The target is a bacterial DUF2200 domain-containing protein.

Target sequence: MDTVIYWFTGYDKEGLQAQLEKEVDIETFFAEAPQMHPNASKIKGVVCGVRVEEIADPLMQKIRWLDKLVDELAKGKAMEKVLRS

Starting binder, a nanobody numbered sequentially along the chain: QVQLVESGGGLVQAGDSLRLSCAASGRSFSYYYMGWFRQALGKEREFVAVIRRFGDGTYYTDSVKGRFTISRDNAKNTVYLQMNSLKPEDTAVYYCARDNLGIGYSGGYSLLKYYWGQGTQVTVSS

Predicted starting complex, target first:
């Protein structure tokens, strides 16, 4: 799971820890992410009835992109396939 | 800055029901996974239930499936745990939790910092 977060947001271990310790909200967490992965736009599909590539709100799309990655990992998809190249 | 306040605990008999409530502060409540954890005396805090953002889905630990129901009211910033058919082994302090990243149970709890309430005691006598 840590690998997915580092890939998706550009946080490293120390940067992620610092934001968690500061108790930042989800808006701030994404706004201060060092670099959202450029291949995040390759994340496609449905999460809980919502097609992630069709979400217009940038924050909601990032949240649902993360939901999709997490769901794939929980379903046993190989990490190399979860992390879009 | 988030505050979580649990209520509804108490002393009950085996087979009884209780409904726990948790009032949450802070913005964007509906964006977060919310959960319940419990800690029995001398044990580590353990996962009980989680509800996804917007109410999209629920997950339960095996020992409570079919007996407990997690729900949320996003207009009231409140999450609930309906506990039916209570057993003495359900005795614990129950904590409301907010997933800091909004990933939830399936998202790798080992990295996430849950914001915790003060807890509410549930005691189930036989």
């Amino acid at each position: 799971m840590d690998t997915v977060i580092y890939w998706f947001t550009g946080y490293d271990k120390e940067g992620l820890q610092a934001q968690l310790e500061k108790e930042v909200d989800i808006e701030t967490f994404f706004a201060e992410a060092p670099q959202m992965h450029p291949n995040a736009s390759k994340i496609k599909g449905v999460v809980c009835g919502v097609r992630v590539e069709e979400i217009a709100d940038p924050l909601m799309q990032k949240i649902r992109w993360l939901d999709k990655l997490v769901d794939e990992l929980a379903k046993g998809k190989a990490m190399e396939k979860v992390l879009r190249s | 800055q988030v505050q979580l306040v649990e209520s509804g605990g108490g002393l009950v008999q085996a087979g009884d029901s209780l409904r726990l409530s948790c009032a949450a502060s802070g913005r964007s409540f509906s964006y977060y996974y919310m959960g319940w954890f419990r800690q029995a005396l001398g044990k580590e805090r353990e996962f009980v239930a989680v509800i996804r953002r917007f109410g999209d889905g629920t997950y339960y630990t095996d020992s409570v499936k079919g007996r407990f129901t997690i729900s949320r009211d996003n207009a009231k910033n409140t999450v609930y745990l309906q506990m039916n058919s209570l057993k003495p082994e359900d005795t614990a302090v129950y904590y409301c939790a907010r997933d800091n990243l909004g990933i939830g149970y399936s998202g790798g709890y080992s990295l996430l910092k849950y914001y915790w309430g003060q807890g509410t005691q549930v005691t189930v006598s036989s």

Every structure and every binding outcome described here was computed, and none was measured in a laboratory.

The first step made two mutations, R27K in CDR1 and N100Y in CDR3. Here's my read on the pair: probably a gain in affinity. Arg27 had formed salt bridges with the target's Asp25 and Glu27, and Lys27 only grazed both. Asn100 had brushed past Glu23 and Val24. Tyr100 settled against the target's Leu20, Ile26 and Phe29, and its side chain hydrogen-bonded to the backbone of Val24. A large aromatic ring suits that greasy patch, which may have outweighed the weaker charge pairing, though the two mutations were not separated. Both were carried into the template.

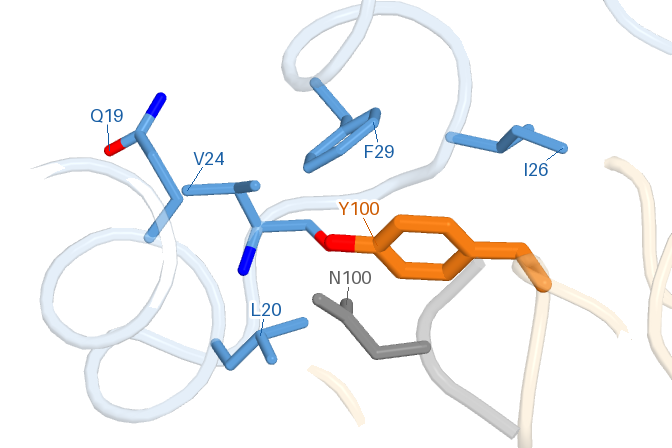
N100Y in CDR3, with the old side chain gray, the new one orange, and the target's Gln19, Leu20, Val24, Ile26 and Phe29 in blue. Each close-up shows one of several predicted models, with close polar atoms joined by dashes; the text counts only contacts that most of the models share.

The next step tried I103S and S110E, both in CDR3. After these mutations, the predicted affinity for the target was lower. Ile103 had rested on the target's Met1, and Ser103 made only glancing contact with it. Glu110 came near Asp2, where two negative charges would be expected to repel, while Ser110 had held no lasting contact. Elsewhere, Tyr105 gained Ala74 and Tyr115 lost Leu20. Either the lost greasy side chain or the added charge could be to blame, and this step could not tell them apart. The template kept Ile103 and Ser110.

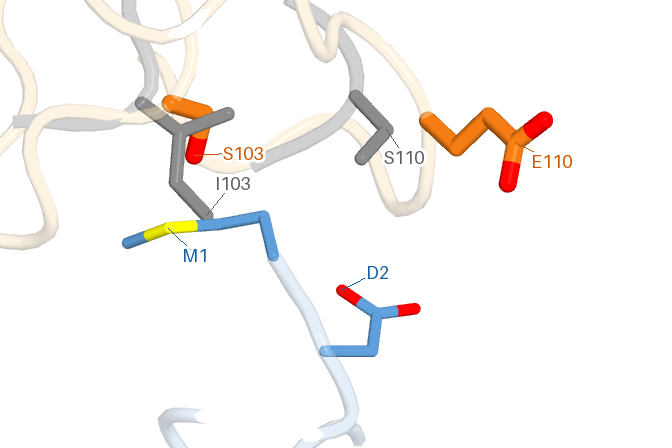
I103S and S110E in CDR3, near the target's Met1 and Asp2.

R52N changed a CDR2 residue. Against the target, the variant was predicted to perform worse than the template. Arg52 was only skimming Cys48 in this template, although in the starting design it had paired with Asp71. Asn52 skimmed Cys48 and Arg64. The larger shifts were in neighboring residues: Tyr31 lost Met60 and Ile63, and Tyr32 lost its hydrogen bond to the backbone of Ile26, while Tyr59 picked up Asp71 and Ala74. Asparagine is shorter and carries no charge, so it probably could not do arginine's job beside an acidic helix. Arg52 stayed.

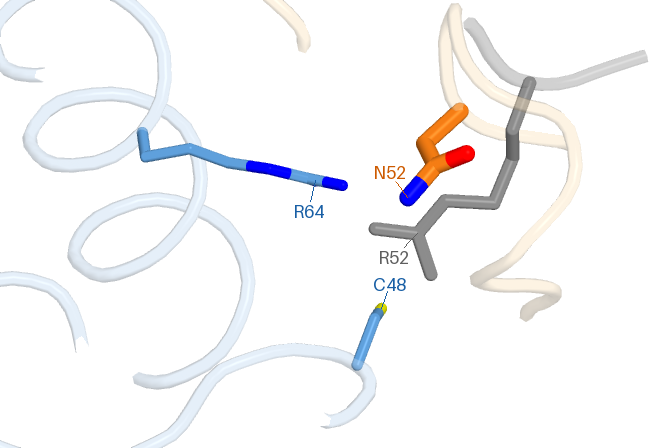
R52N in CDR2, near the target's Cys48 and Arg64.

Y32K in CDR1 and Y115S in CDR3 were made together. The complex formed by the target and this variant was predicted to be far looser than with the template. Tyr32 had lain against Ile26, with its side chain hydrogen-bonded to that residue's backbone, and Tyr115 had covered Leu20 and Glu23. With both rings gone, the model could not place the binder reliably, so there are no new contacts to interpret. Lysine and serine both lack the broad aromatic surface these spots had used, a likely reason for the loss, but the share of each is unknown. Both tyrosines were kept.

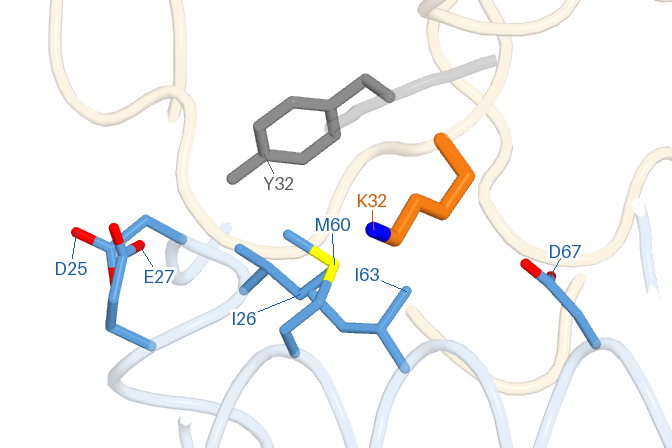
Y32K in CDR1, near the target's Asp25, Ile26, Glu27, Met60, Ile63 and Asp67.

The following step paired Y33L in CDR1 with F54Y in CDR2. The affinity conferred by the two was predicted to trail that of the template by a wide margin. Tyr33 had only skirted Asp67, whereas Phe54 had pressed on Met60 and Arg64. The variant gave no trustworthy placement for either new side chain. F54Y adds a polar hydroxyl to a ring that sat on greasy surface, and Y33L removes a ring altogether; either might have hurt, and the contacts don't settle which. The template was unchanged.

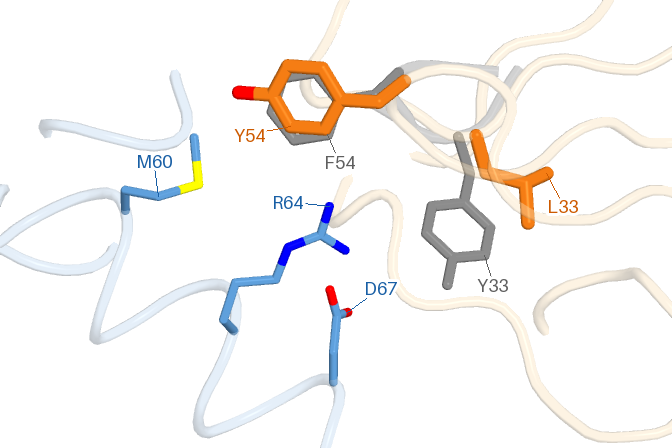
Y33L in CDR1 and F54Y in CDR2, near the target's Met60, Arg64 and Asp67.

Here's my read on Y31E, a single mutation in CDR1: probably a loss in affinity. Tyr31 had spread across the target's Ile26, Leu59, Met60 and Ile63. Glu31 kept only Ile26. Tyr32 also let go of Ile26, both its packing and its backbone hydrogen bond. There were small compensations, since Tyr59 reached Asp71 and Ala74, and Arg53 no longer crowded the like-charged Arg64. A charged carboxylate is a poor match for a hydrophobic surface, which probably explains the loss. Tyr31 stayed.

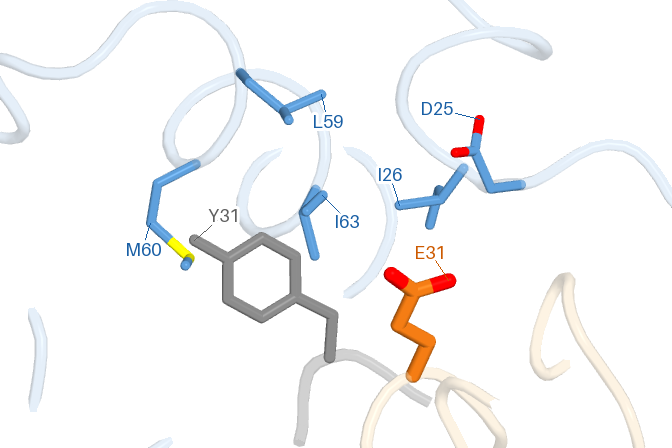
Y31E in CDR1, near the target's Asp25, Ile26, Leu59, Met60 and Ile63.

D99G and S110E, both in CDR3, came next. After these mutations, the predicted affinity for the target was much higher. Neither Asp99 nor Gly99 held a lasting contact with the target. Ser110 had none either, but Glu110 now lay against Met1, despite sitting near the like-charged Asp2. Around them, Leu101 gained Met1 and Val70 and gave up Phe29, Ile103 gained Val70, and Tyr115 lost Leu20. Glycine's small size may have let the loop settle differently, but the contacts alone don't account for so large a gain or divide the credit. Gly99 and Glu110 joined the template.

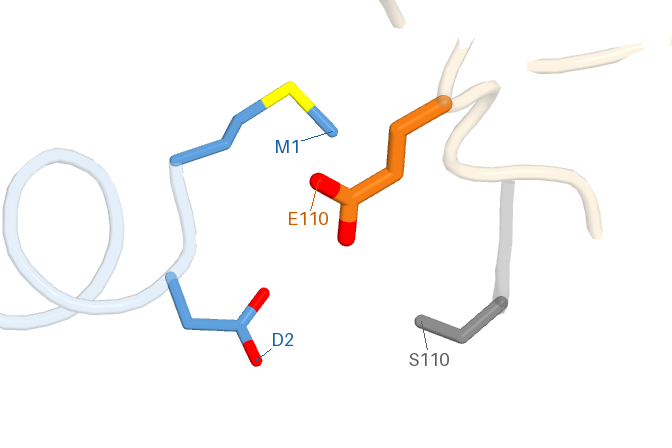
S110E in CDR3, near the target's Met1 and Asp2.

F54M replaced the CDR2 phenylalanine with another hydrophobic residue. Against the target, the variant was predicted to perform worse than the template. Phe54 had covered Met60 and Arg64; Met54 merely touched Arg64 and Cys48. Tyr100 gained Val24, and Asp56 moved away from the like-charged Asp67, yet neither change made up the difference. Methionine is greasy but has no flat ring, so hydrophobicity by itself was probably not enough here. Phe54 was retained.

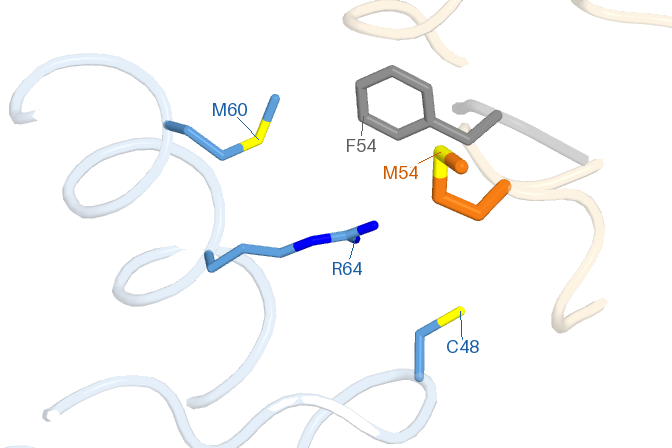
F54M in CDR2, near the target's Cys48, Met60 and Arg64.

R53H in CDR2 was combined with L101S in CDR3. The complex formed by the target and this variant was predicted to be far looser than with the template. Arg53 had formed a salt bridge with Asp67 and packed on it and Ile63, while tolerating the nearby positive charge of Arg64. His53 kept Ile63 and a hydrogen bond to Asp67. Leu101 had touched Met1, Ile5, Leu66 and Val70, and Ser101 held only Leu66. Phe54 also lost Arg64. Histidine usually carries less positive charge than arginine and serine is small and polar, so both may have contributed. Neither was kept.

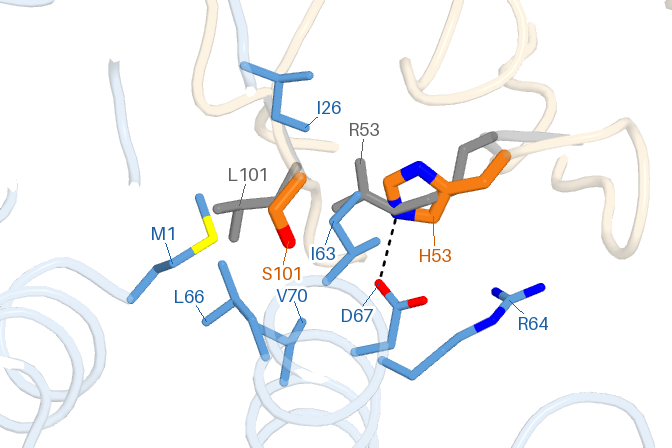
R53H in CDR2 and L101S in CDR3, near the target's Met1, Ile26, Ile63, Arg64, Leu66, Asp67 and Val70.

Y33L and R53H were then tried together. The affinity conferred by this pair was predicted to trail that of the template by a wide margin. Leu33 found no stable partner on the target, where Tyr33 had at least grazed Asp67. His53 lay on Met60 and Ile63 and hydrogen-bonded to Arg64, but its link to Asp67 was gone. Arg52 lost its salt bridge with Asp71 as well, while Tyr31 gained Leu59 and a hydrogen bond to Asp57. Weaker pairing with the target's acidic residues is the likeliest reason, though the two mutations remain entangled. The template stood.

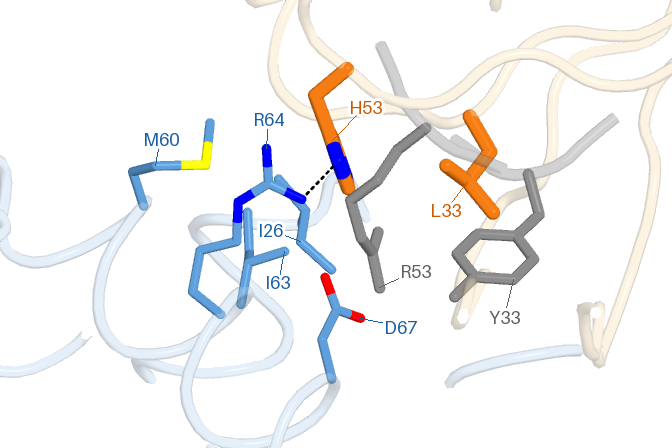
Y33L in CDR1 and R53H in CDR2, near the target's Ile26, Met60, Ile63, Arg64 and Asp67.

R53L tested the same CDR2 position alone. Here's my read on it: probably a large loss in affinity. Leu53 could still offer greasy contact to Ile63, but it has no charge to pair with Asp67. No dependable binding arrangement emerged, so the new contacts can't be described. Because nothing else changed, this loss belongs to position 53, and the missing positive charge is the simplest explanation. Arg53 stayed.

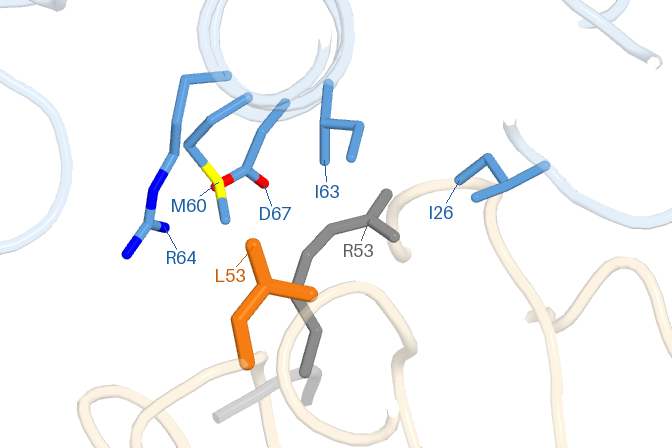
R53L in CDR2, near the target's Ile26, Met60, Ile63, Arg64 and Asp67.

The next step joined R53Y in CDR2 with L101V in CDR3. After these mutations, the predicted affinity for the target was much lower. Tyr53 brought an aromatic ring but no charge for Asp67, and Val101 was a slightly shorter stand-in for Leu101. The model was unsure where either belonged. Losing the arginine is a plausible cause, in line with R53L, but the effect of L101V can't be read from this pair. Both were dropped.

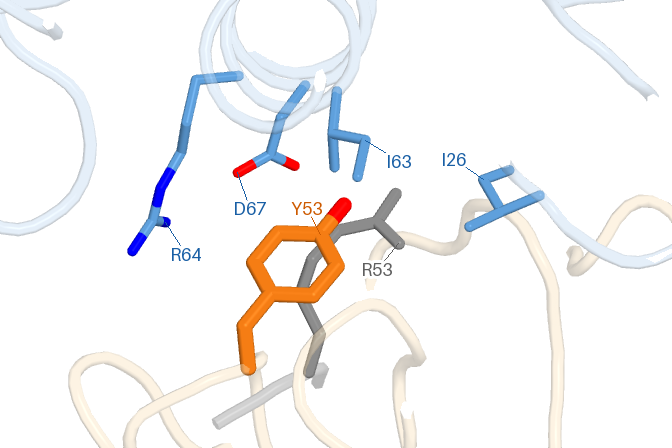
R53Y in CDR2, near the target's Ile26, Ile63, Arg64 and Asp67.

S28G in CDR1 and Y100N in CDR3 were made together. Against the target, this variant was predicted to perform far worse than the template. Ser28 had hydrogen-bonded to Glu27, which glycine, with no side chain, could not do through a side chain. Tyr100 had filled the patch formed by Leu20, Ile26 and Phe29 and bonded to the backbone of Val24; asparagine is smaller and polar. The binder's placement became uncertain, and the loss can't be divided between the two. Ser28 and Tyr100 remained.

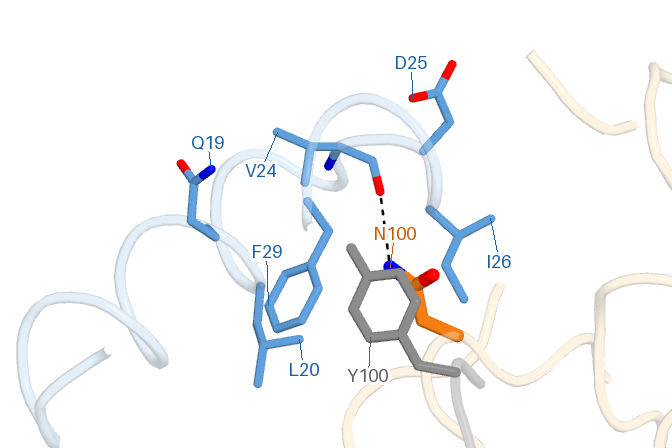
Y100N in CDR3, near the target's Gln19, Leu20, Val24, Asp25, Ile26 and Phe29.

L101T was a single mutation in CDR3. The complex formed by the target and this variant was predicted to be tighter than with the template. Leu101 had touched Met1, Ile5, Leu66 and Val70, and Thr101 kept only Met1 and Leu66. Fewer contacts came with a better prediction, and the contacts do not explain why. Thr101 entered the template.

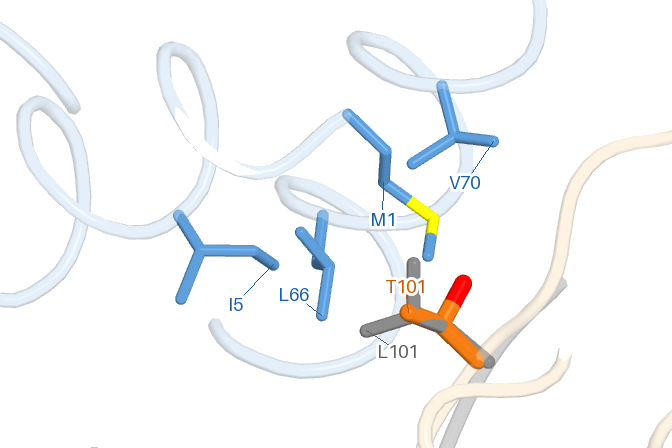
L101T in CDR3, near the target's Met1, Ile5, Leu66 and Val70.

Y100H and G102K, two CDR3 mutations, followed. The affinity conferred by the pair was predicted to trail that of the template by a wide margin. Tyr100 had its greasy patch and its bond to the Val24 backbone, while Gly102 just brushed Met1 and Val70. Neither replacement could be positioned with confidence. Histidine is smaller and more polar than tyrosine, and lysine puts a long charged chain where there had been none; either could plausibly disturb the loop. The template was left alone.

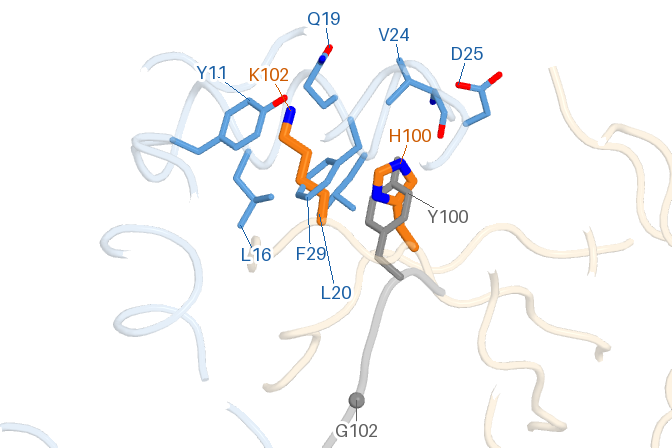
Y100H and G102K in CDR3, near the target's Tyr11, Leu16, Gln19, Leu20, Val24, Asp25 and Phe29.

Y100L was tried with K113M, also in CDR3. Here's my read on the two: probably a large loss in affinity. Leu100 held Ile26 and Phe29 and added Leu66, but lost Leu20 and the hydrogen bond to the Val24 backbone. Lys113 had barely met Leu20, and Met113 packed on both Leu20 and Phe29. Leu112 lost Leu20, and two close pairs of like charges, Asp56 with Asp67 and Glu110 with Asp2, were relieved. More greasy contact did not rescue the design, perhaps because leucine has no hydroxyl to replace tyrosine's polar contact. Tyr100 and Lys113 stayed.

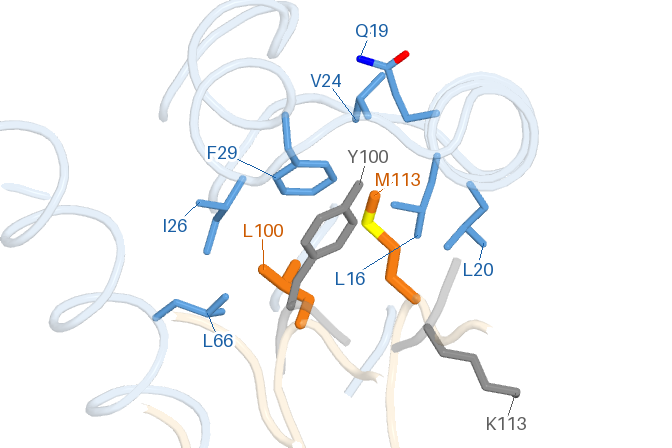
Y100L and K113M in CDR3, near the target's Leu16, Gln19, Leu20, Val24, Ile26, Phe29 and Leu66.

Y100N returned alongside E110S, both in CDR3. After these mutations, the predicted affinity for the target was much lower. The pair gave up Tyr100's ring and backbone bond as well as Glu110's contact with Met1, and no reliable pose replaced them. Asparagine's smaller, polar side chain is a likely contributor, but reverting Glu110 may matter too. Neither was carried forward.

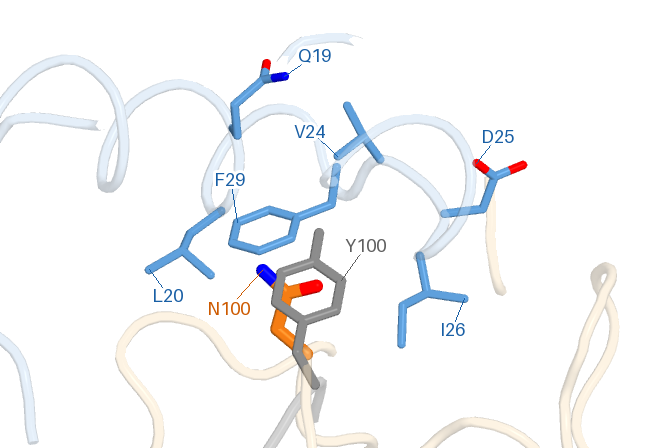
Y100N in CDR3, near the target's Gln19, Leu20, Val24, Asp25, Ile26 and Phe29.

The best design was therefore the template carrying R27K, D99G, N100Y, L101T and S110E, predicted to bind far more tightly than the starting nanobody.

Final binder: QVQLVESGGGLVQAGDSLRLSCAASGKSFSYYYMGWFRQALGKEREFVAVIRRFGDGTYYTDSVKGRFTISRDNAKNTVYLQMNSLKPEDTAVYYCARGYTGIGYSGGYELLKYYWGQGTQVTVSS

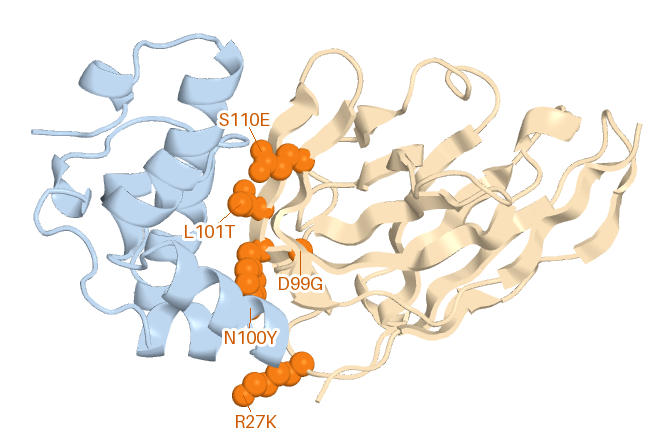
The whole final complex, with the target pale blue, the binder pale orange, and the side chains that differ from the start shown as orange spheres.

The predictions favor a binder that sets aromatic rings on this target's greasy helical surface and places positive charge beside its acidic residues. Position 53 gives the clearest lesson: keep arginine facing Asp67, since leucine alone was costly and histidine and tyrosine also failed in pairs. Arg52, near Asp71, is worth keeping too. Tyr31 should stay aromatic rather than acidic, and Phe54 did better than methionine; tyrosine there failed only alongside Y33L. At position 100, tyrosine is favored over asparagine, histidine and leucine, though every comparison included a second mutation. Tyr32 and Tyr115 look valuable as a pair, with their separate roles untested. Threonine suits position 101, for reasons the contacts leave open. Gly99 and Glu110 are best kept together, because their shares of the gain are unknown, and Ile103 is a sensible hydrophobic to leave in place. What to avoid is removing charge at 52 or 53, putting acid at 31, or trading Tyr100 for something smaller.